The target is a light-independent protochlorophyllide reductase subunit B-like C-terminal domain-containing protein from Pseudomonadota: MPEKQLETAGAEAGDTATLDAPTDAPTWTPDAEQELKKIPFFVRGKVKRNTERFAQARGDREITVETLYDAKAHYSA

The starting binder is a nanobody of 117 residues: QVQLQESGGGLVQPGGSLRLSCAASGFTSSIVQMRWYRQAPGEEREFVAFIFLSSGRTNYADSVKGRFTISRDNGKNTLYLQMNSLKPEDTAVYFCVAFLRGFKESWGQGTQVTVSS

Predicted complex (target, then binder):
């Protein structure tokens, strides 16, 4: 039985669950954020999500202006 | 507005070489990336290569790696595609494309490349 999540409740500050927080979220550079703002508001959310998904699939930790246009080419192909 | 004009296409034998050019004019400062696409009769348009203008980073379709080189002339806003070791399957209309700020695009009208014995 994976009592896994509750062995941290007992006493050990070995709350490794807190150390297992998702860390794959990429960071947007200021230039990439500004480029994103040039895109019409009601599609901007989709572009942001697609770009983040694309970057995560490649293992990128940072989203740059080039990342935005790489993702654009991928999804618009 | 950005306008693109391709040139340099033609008929060449297998194993031969051609150099395509694409002249960009208008608001060329809005260009982020330039690309080559190609389309053979009855087929979907295929990516060939791109270059980012700021970083100079390039990428190529697997089918052309090692044979084609994308480059540009910084002083004239001209994009090039050097095509070596040409094969019959490279026969297509080649299009120059610019990706512009704001997720806009501009397309040239294309130049024919025919690789035949």
């Amino acid at each position: 039985m994976p009592e896994k999540q509750l062995e941290t409740a007992g006493a050990e500050a070995g709350d490794t669950a807190t150390l297992d927080a998702p860390t794959d979220a990429p960071t947007w550079t200021p230039d990439a954020e500004q480029e994103l703002k040039k895109i019409p508001f009601f599609v901007r959310g989709k572009v942001k999500r697609n770009t983040e998904r694309f970057a995560q699939a490649r293992g990128d930790r940072e989203i740059t202006v080039e990342t935005l246009y790489d993702a654009k080419a991928h999804y618009s192909a | 507005q950005v306008q693109l004009q391709e040139s340099g296409g033609g008929l060449v034998q297998p194993g031969g070489s051609l150099r395509l050019s694409c002249a960009a004019s208008g608001f060329t400062s809005s260009i982020v990336q330039m690309r080559w696409y190609r389309q053979a009769p009855g087929e979907e348009r295929e990516f060939v290569a791109f270059i980012f203008l700021s970083s100079g980073r390039t990428n190529y379709a697997d089918s052309v790696k090692g044979r084609f080189t994308i480059s540009r002339d910084n002083g004239k806003n001209t994009l090039y595609l050097q095509m070596n070791s040409l094969k019959p399957e490279d026969t297509a209309v080649y299009f120059c494309v610019a990706f512009l700020r704001g997720f806009k695009e501009s397309w040239g009208q294309g130049t024919q490349v025919t690789v035949s014995s």

Residues are numbered sequentially along each chain, not by an antibody scheme. All structures and outcomes here are computed predictions, and none has been checked by experiment.

The site is mostly helical. Target residues I39, V47, L68 and Y69 form a hydrophobic patch, accompanied by acidic E35, E66 and D70 and basic K38 and K72. The nanobody's CDR3 lays F103 on this patch, its CDR2 meets target E66, Y69 and D70, and V32 of its CDR1 rests against target Y69. Every replacement is in the binder, and each mutant is built on and compared with the baseline, the best design so far.

What does E105→R do in CDR3? The mutant ranks far lower and is discarded. The glutamate packs against target K72 and forms a salt bridge with it, whereas the mutant has no reliable placement on the target. Repulsion between arginine and lysine is a likely cause.

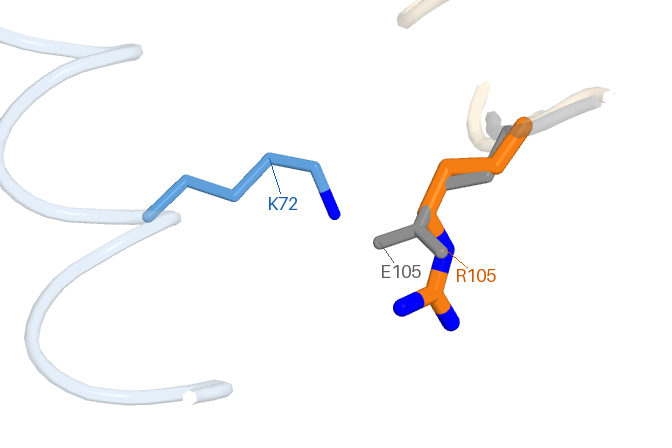
E105→R beside target K72, laid onto the baseline's pose, with the old side chain gray, the new one orange and the target residue blue. These views use one predicted model apiece and draw its polar contacts as dashes; a bond that most other predictions lack is treated as absent in the text.

How does L100→F/E105→Q fare in the same loop? It ranks about level, and the baseline stays. Position 100 keeps its backbone hydrogen bond to target Y69. Q105 makes no lasting contact, while binder R35 gains packing against target A73. The salt bridge to target K72 thus seems dispensable, at least in this pairing.

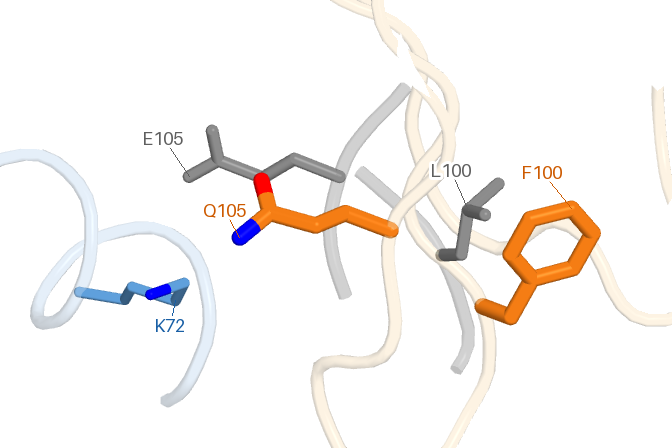
L100→F/E105→Q, shown with target K72.

What follows from R57→N in CDR2? It is predicted to weaken binding greatly. The arginine forms salt bridges with target E66 and D70, and with asparagine the complex cannot be modelled with confidence. A short, neutral side chain probably lacks the reach and charge that this acidic pair favors.

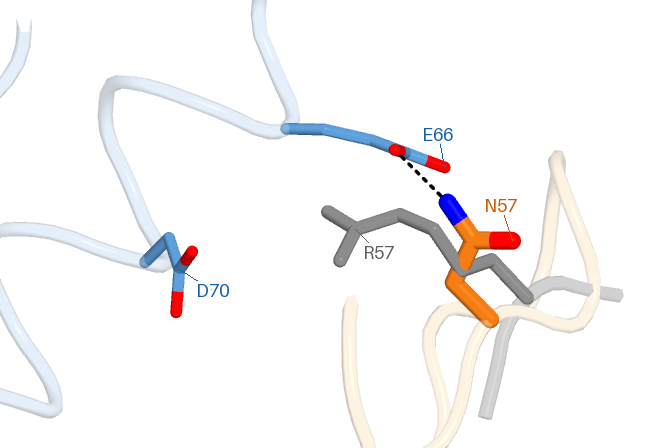
R57→N, shown with target E66 and D70.

Where does F52→L/R101→Y rank? It falls far below the baseline. F52 in CDR2 lies against target E66, Y69 and D70, and R101 in CDR3 sits near the like charge of target K38. The mutant's pose is uncertain, and the loss cannot be assigned to either replacement alone.

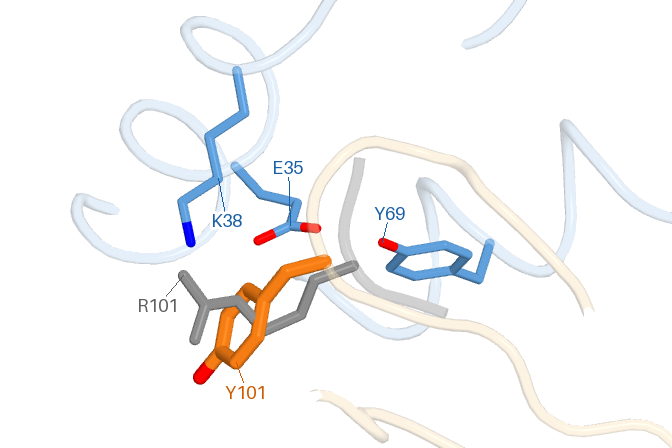
R101→Y among target E35, K38 and Y69.

What is the effect of F103→Y in CDR3? The mutant is predicted to bind better and becomes the baseline. Tyrosine preserves the ring's packing against target I39, V47, L68, Y69 and K72. It adds hydrogen bonds to the backbone of target L68 and K72, and its own backbone now bonds to target Y69 and K72. A hydroxyl in hydrophobic surroundings is costly unless it finds a partner, and here the target's main chain appears to supply one.

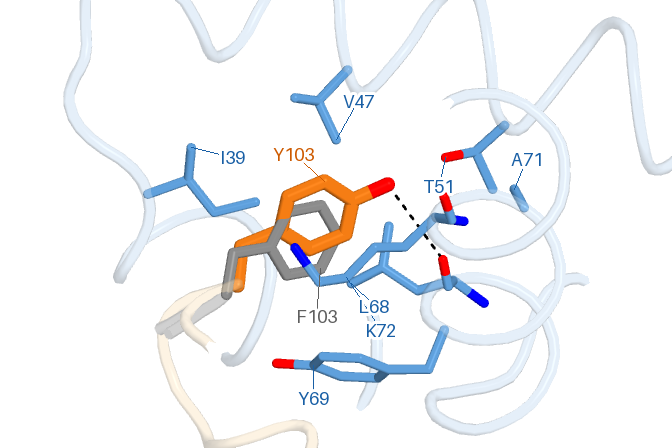
F103→Y among target I39, V47, L68, Y69 and K72.

How does R35→H/R57→K compare? It is predicted to bind much worse. H35 in CDR1 settles against target A73, which the arginine only grazes, and binder Q33 gains a hydrogen bond to target D70. K57 keeps the salt bridges to target E66 and D70 but lies near positively charged target R58. Meanwhile binder F52 loses its packing on target Y69, and hydrogen bonds disappear from binder S55 to target E66 and from binder Y103 to the target L68 backbone. Keeping the charge at 57 does not protect this mutant, though either replacement could be responsible.

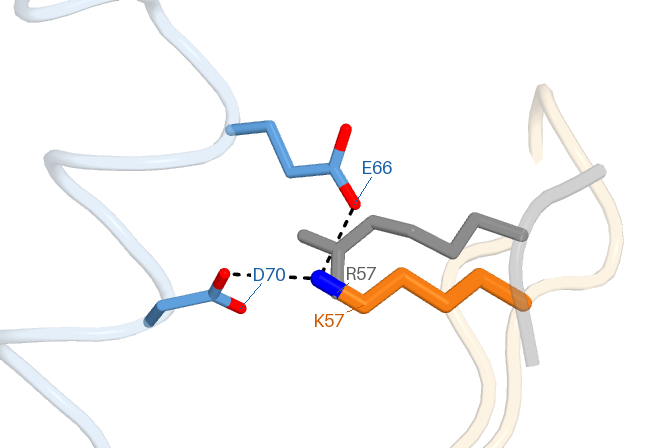
R57→K beside target E66 and D70.

What about Q33→M in CDR1? The ranking hardly moves, so Q33 stays. Glutamine only brushes target D70, while methionine packs against target Y69. The added contact brings no evident benefit, for reasons the contacts do not reveal.

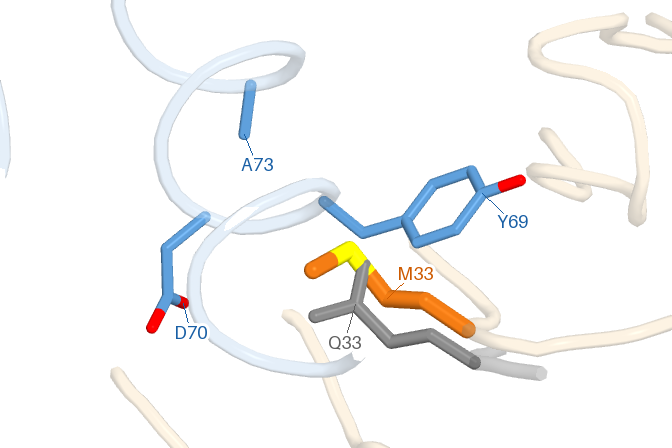
Q33→M, shown with target Y69, D70 and A73.

What comes of S55→V/F99→Q, in CDR2 and CDR3? The pair is predicted to weaken binding. Valine has no hydroxyl to maintain the serine's hydrogen bond to target E66. Q99 still lies against target Y69 and K72 and adds a hydrogen bond to the lysine, but gives up the ring's contact with target A73. Binder Y37 picks up contacts with target A73 and A77, as does binder F50 with target D70. However, binder L100 and G102 lose their backbone bonds to target Y69, and binder Y103 its bond to target L68. The new contacts may not make up for a less well seated CDR3.

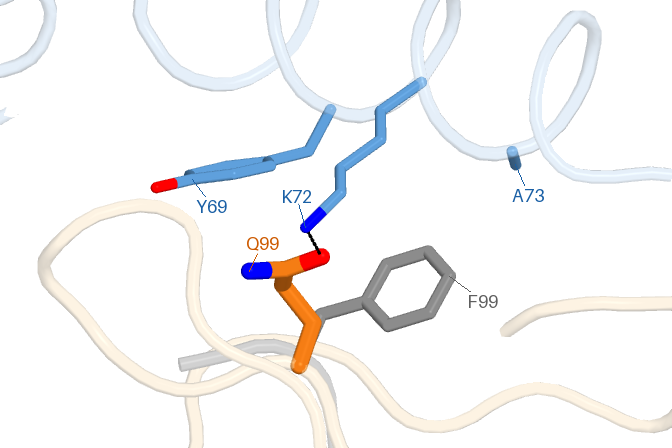
F99→Q beside target Y69, K72 and A73.

How does the binder respond to F52→R? It ranks far lower, with no dependable bound pose. Arginine might seem a match for target E66 and D70, but the phenylalanine packs against those residues and target Y69. A flexible, charged chain is probably a poor substitute for that flat ring.

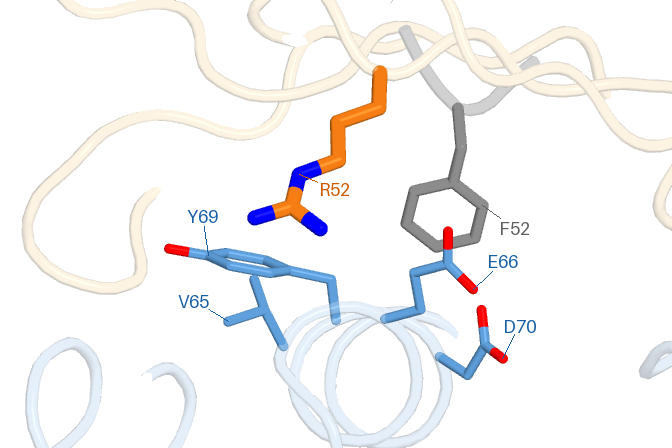
F52→R among target V65, E66, Y69 and D70.

What happens with Y103→W? The mutant is predicted to bind worse. Tryptophan covers the same target residues but makes none of the tyrosine's hydrogen bonds. Binder G102 also loses its backbone bond to target Y69, although binder R101 gains a salt bridge with target D31. A larger ring apparently cannot compensate for the missing polar contacts.

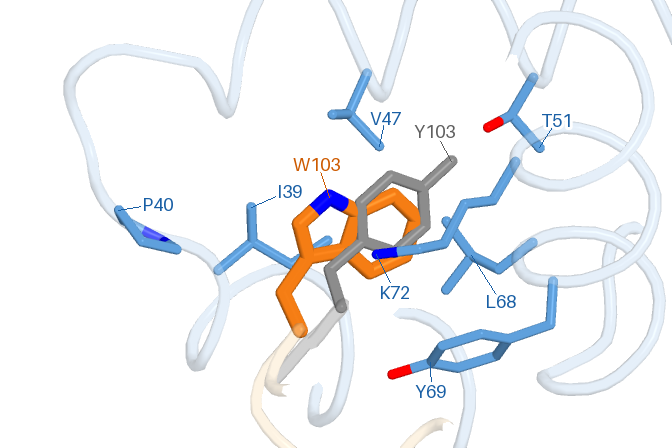
Y103→W among target I39, P40, V47, L68, Y69 and K72.

Where does F52→H/G102→F stand? It ranks much lower than the baseline. H52 hydrogen-bonds to target D70 but keeps its packing only against target E66. F102 retains the glycine's backbone bonds to target E35 and Y69 and adds packing against target E35 and K38. Reduced packing at 52 could explain the drop, as could strain from replacing a flexible loop glycine.

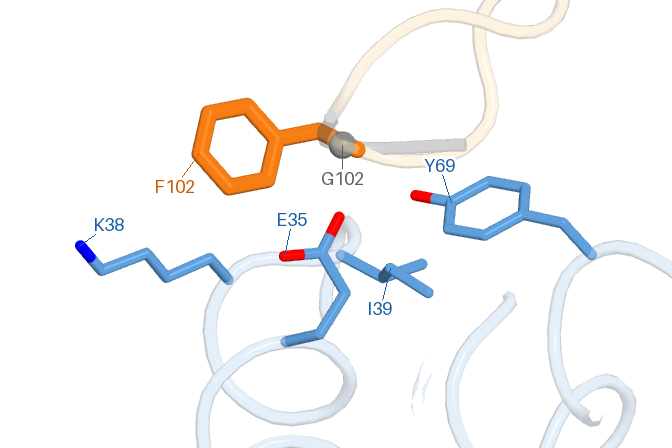
G102→F, shown with target E35, K38, I39 and Y69.

What does R101→T change? It is predicted to strengthen binding, and T101 joins Y103 in the baseline. In the preceding baseline, arginine forms a salt bridge with target E35 but also sits close to target K38. Threonine simply packs against that glutamate. Relief from repulsion by the lysine plausibly outweighs the lost salt bridge.

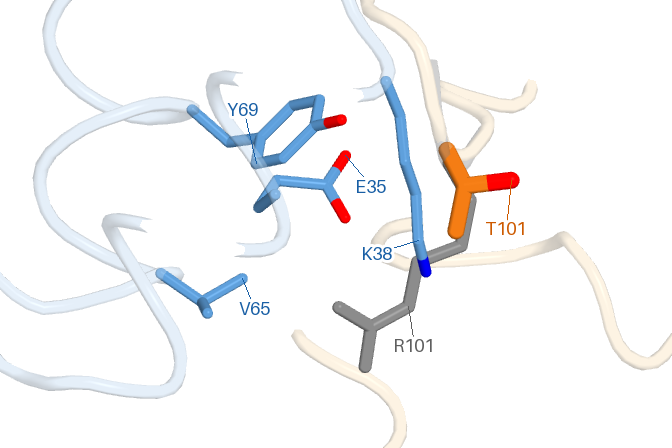
R101→T among target E35, K38, V65 and Y69.

How does R57→L/Y103→A turn out? This mutant is predicted to bind far worse, and its position on the target is unresolved. Leucine cannot form the salt bridges to target E66 and D70, and alanine has no ring to cover the hydrophobic patch. Both losses may matter, but their shares cannot be separated.

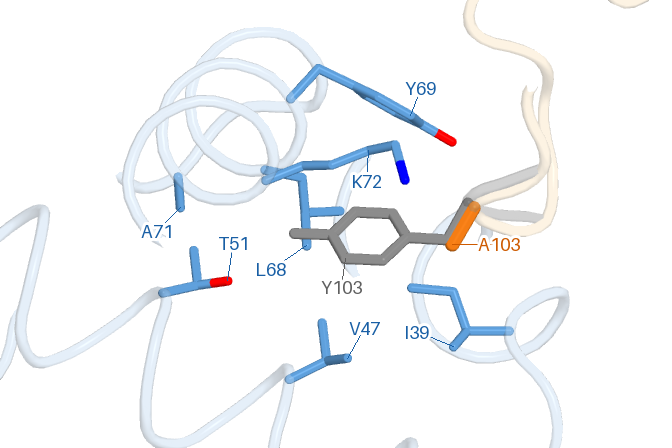
Y103→A laid onto the baseline's pose, with target I39, V47, L68, Y69 and K72.

And F52→L/Y103→F? It also ranks far lower and yields no convincing complex. Position 103 loses the hydroxyl that bonds to the target L68 backbone, and position 52 loses the ring that meets target E66, Y69 and D70. Since the starting design docks with F103, suspicion falls mainly on L52, although that replacement is never tested alone.

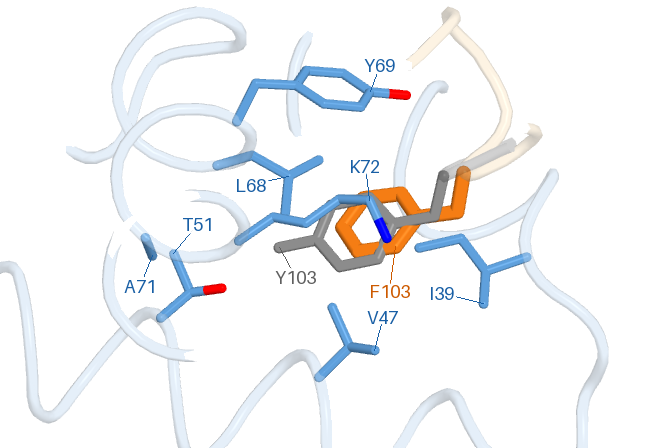
Y103→F among target I39, V47, L68, Y69 and K72.

What does Y103→W do with T101 in place? Again it is predicted to weaken binding. The packing partners are unchanged, but the tyrosine's hydrogen bonds vanish, along with the bond from the binder G102 backbone to target Y69. The preference for tyrosine holds with either arginine or threonine at 101.

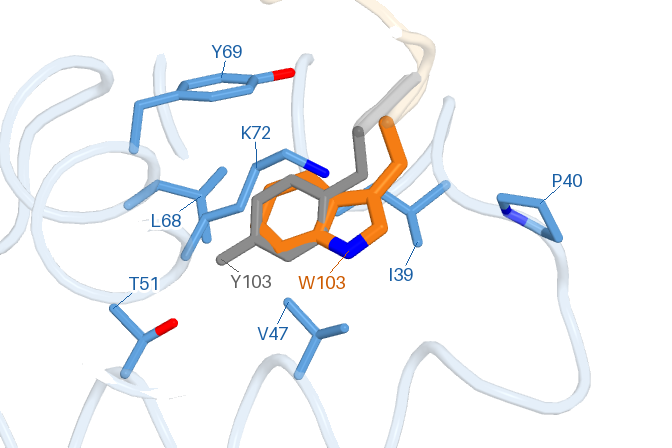
Y103→W, shown with target I39, P40, V47, L68, Y69 and K72.

What is the result of V32→A in CDR1? The mutant ranks far lower. Alanine still touches target Y69, as valine does, yet binder G102 and Y103 lose their backbone bonds to that residue, and Y103 also loses its backbone bond to target K72. Valine's bulk may hold the target tyrosine where CDR3 can engage it.

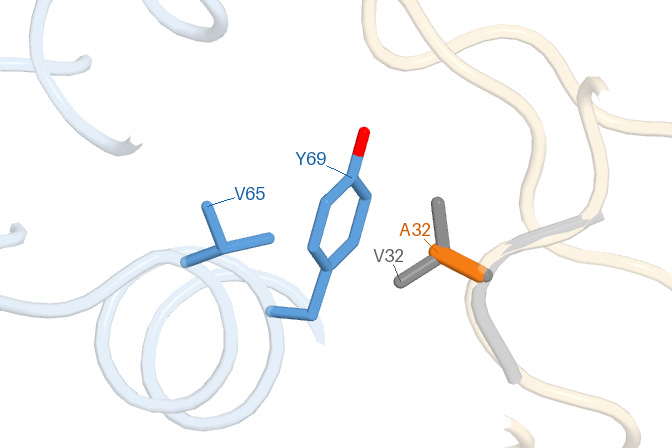
V32→A beside target V65 and Y69.

How does Y103→N fare? It is predicted to bind much worse. Asparagine keeps a backbone bond to target Y69 and hydrogen-bonds to target K72, but its packing shrinks to target I39 alone. Polar contacts seem insufficient here without a ring that also reaches target V47 and L68.

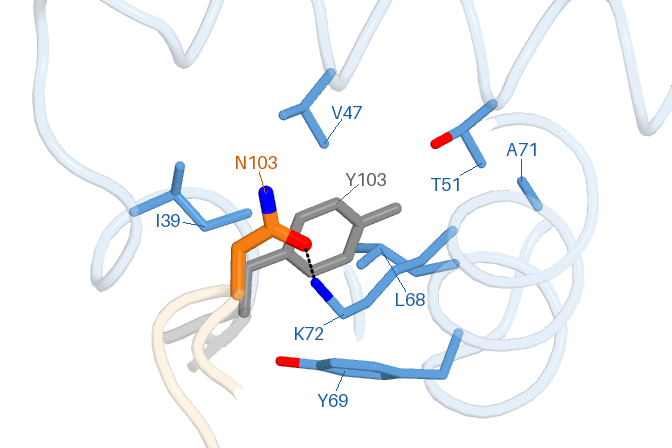
Y103→N among target I39, V47, L68, Y69 and K72.

What does F52→Y/T101→N bring? The mutant ranks higher, and both replacements are kept. Y52 preserves the packing against target E66, Y69 and D70, while adding hydrogen bonds to the backbone of E66 and D70 and to the D70 side chain. Where threonine only packs against target E35, N101 also hydrogen-bonds to it and touches target K38 without bringing a charge. Either replacement, or both, could account for the gain.

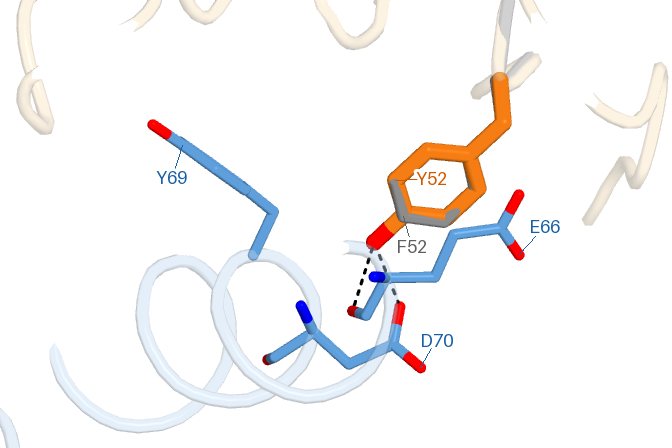
F52→Y beside target E66, Y69 and D70.

The best design overall carries F52→Y/R101→N/F103→Y, ranks far higher than the start and has a confidently predicted interface: QVQLQESGGGLVQPGGSLRLSCAASGFTSSIVQMRWYRQAPGEEREFVAFIYLSSGRTNYADSVKGRFTISRDNGKNTLYLQMNSLKPEDTAVYFCVAFLNGYKESWGQGTQVTVSS

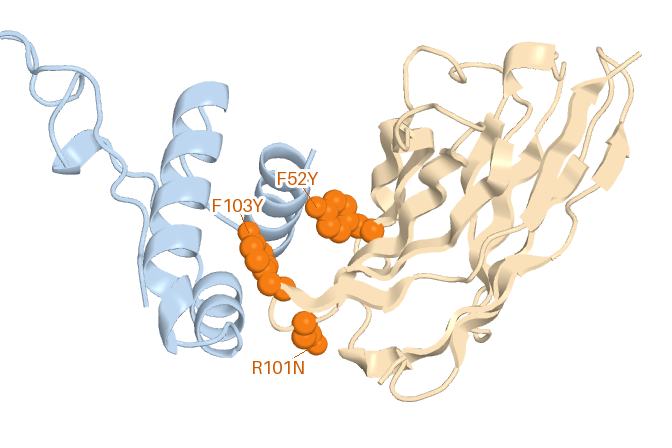
The final complex, with the target pale blue, the binder pale orange and the side chains of F52→Y/R101→N/F103→Y as orange spheres.

For this target, the predictions favor tyrosine at binder positions 103 and 52. At 103 the ring covers the patch around target I39, V47, L68 and Y69, and at 52 it lies across target E66, Y69 and D70. Each keeps phenylalanine's packing and adds hydrogen bonds to the target backbone, though the benefit is isolated only at 103. They also favor arginine at 57 facing target E66 and D70, valine at 32 against target Y69, and a small, neutral, polar residue at 101, where target E35 and K38 present opposite charges. Binder S55, F99 and G102 are reasonable to retain, although they are changed only in paired mutants.

The predictions argue against arginine at 52 or 105, asparagine at 57, alanine at 32, and tryptophan or a small side chain at 103. There appears to be more freedom at 33 and 100, and for a neutral residue at 105. Several lower-ranking mutants gain contacts elsewhere while losing hydrogen bonds between the CDR3 backbone and target Y69, so the favored designs are those that add interactions while leaving those bonds intact.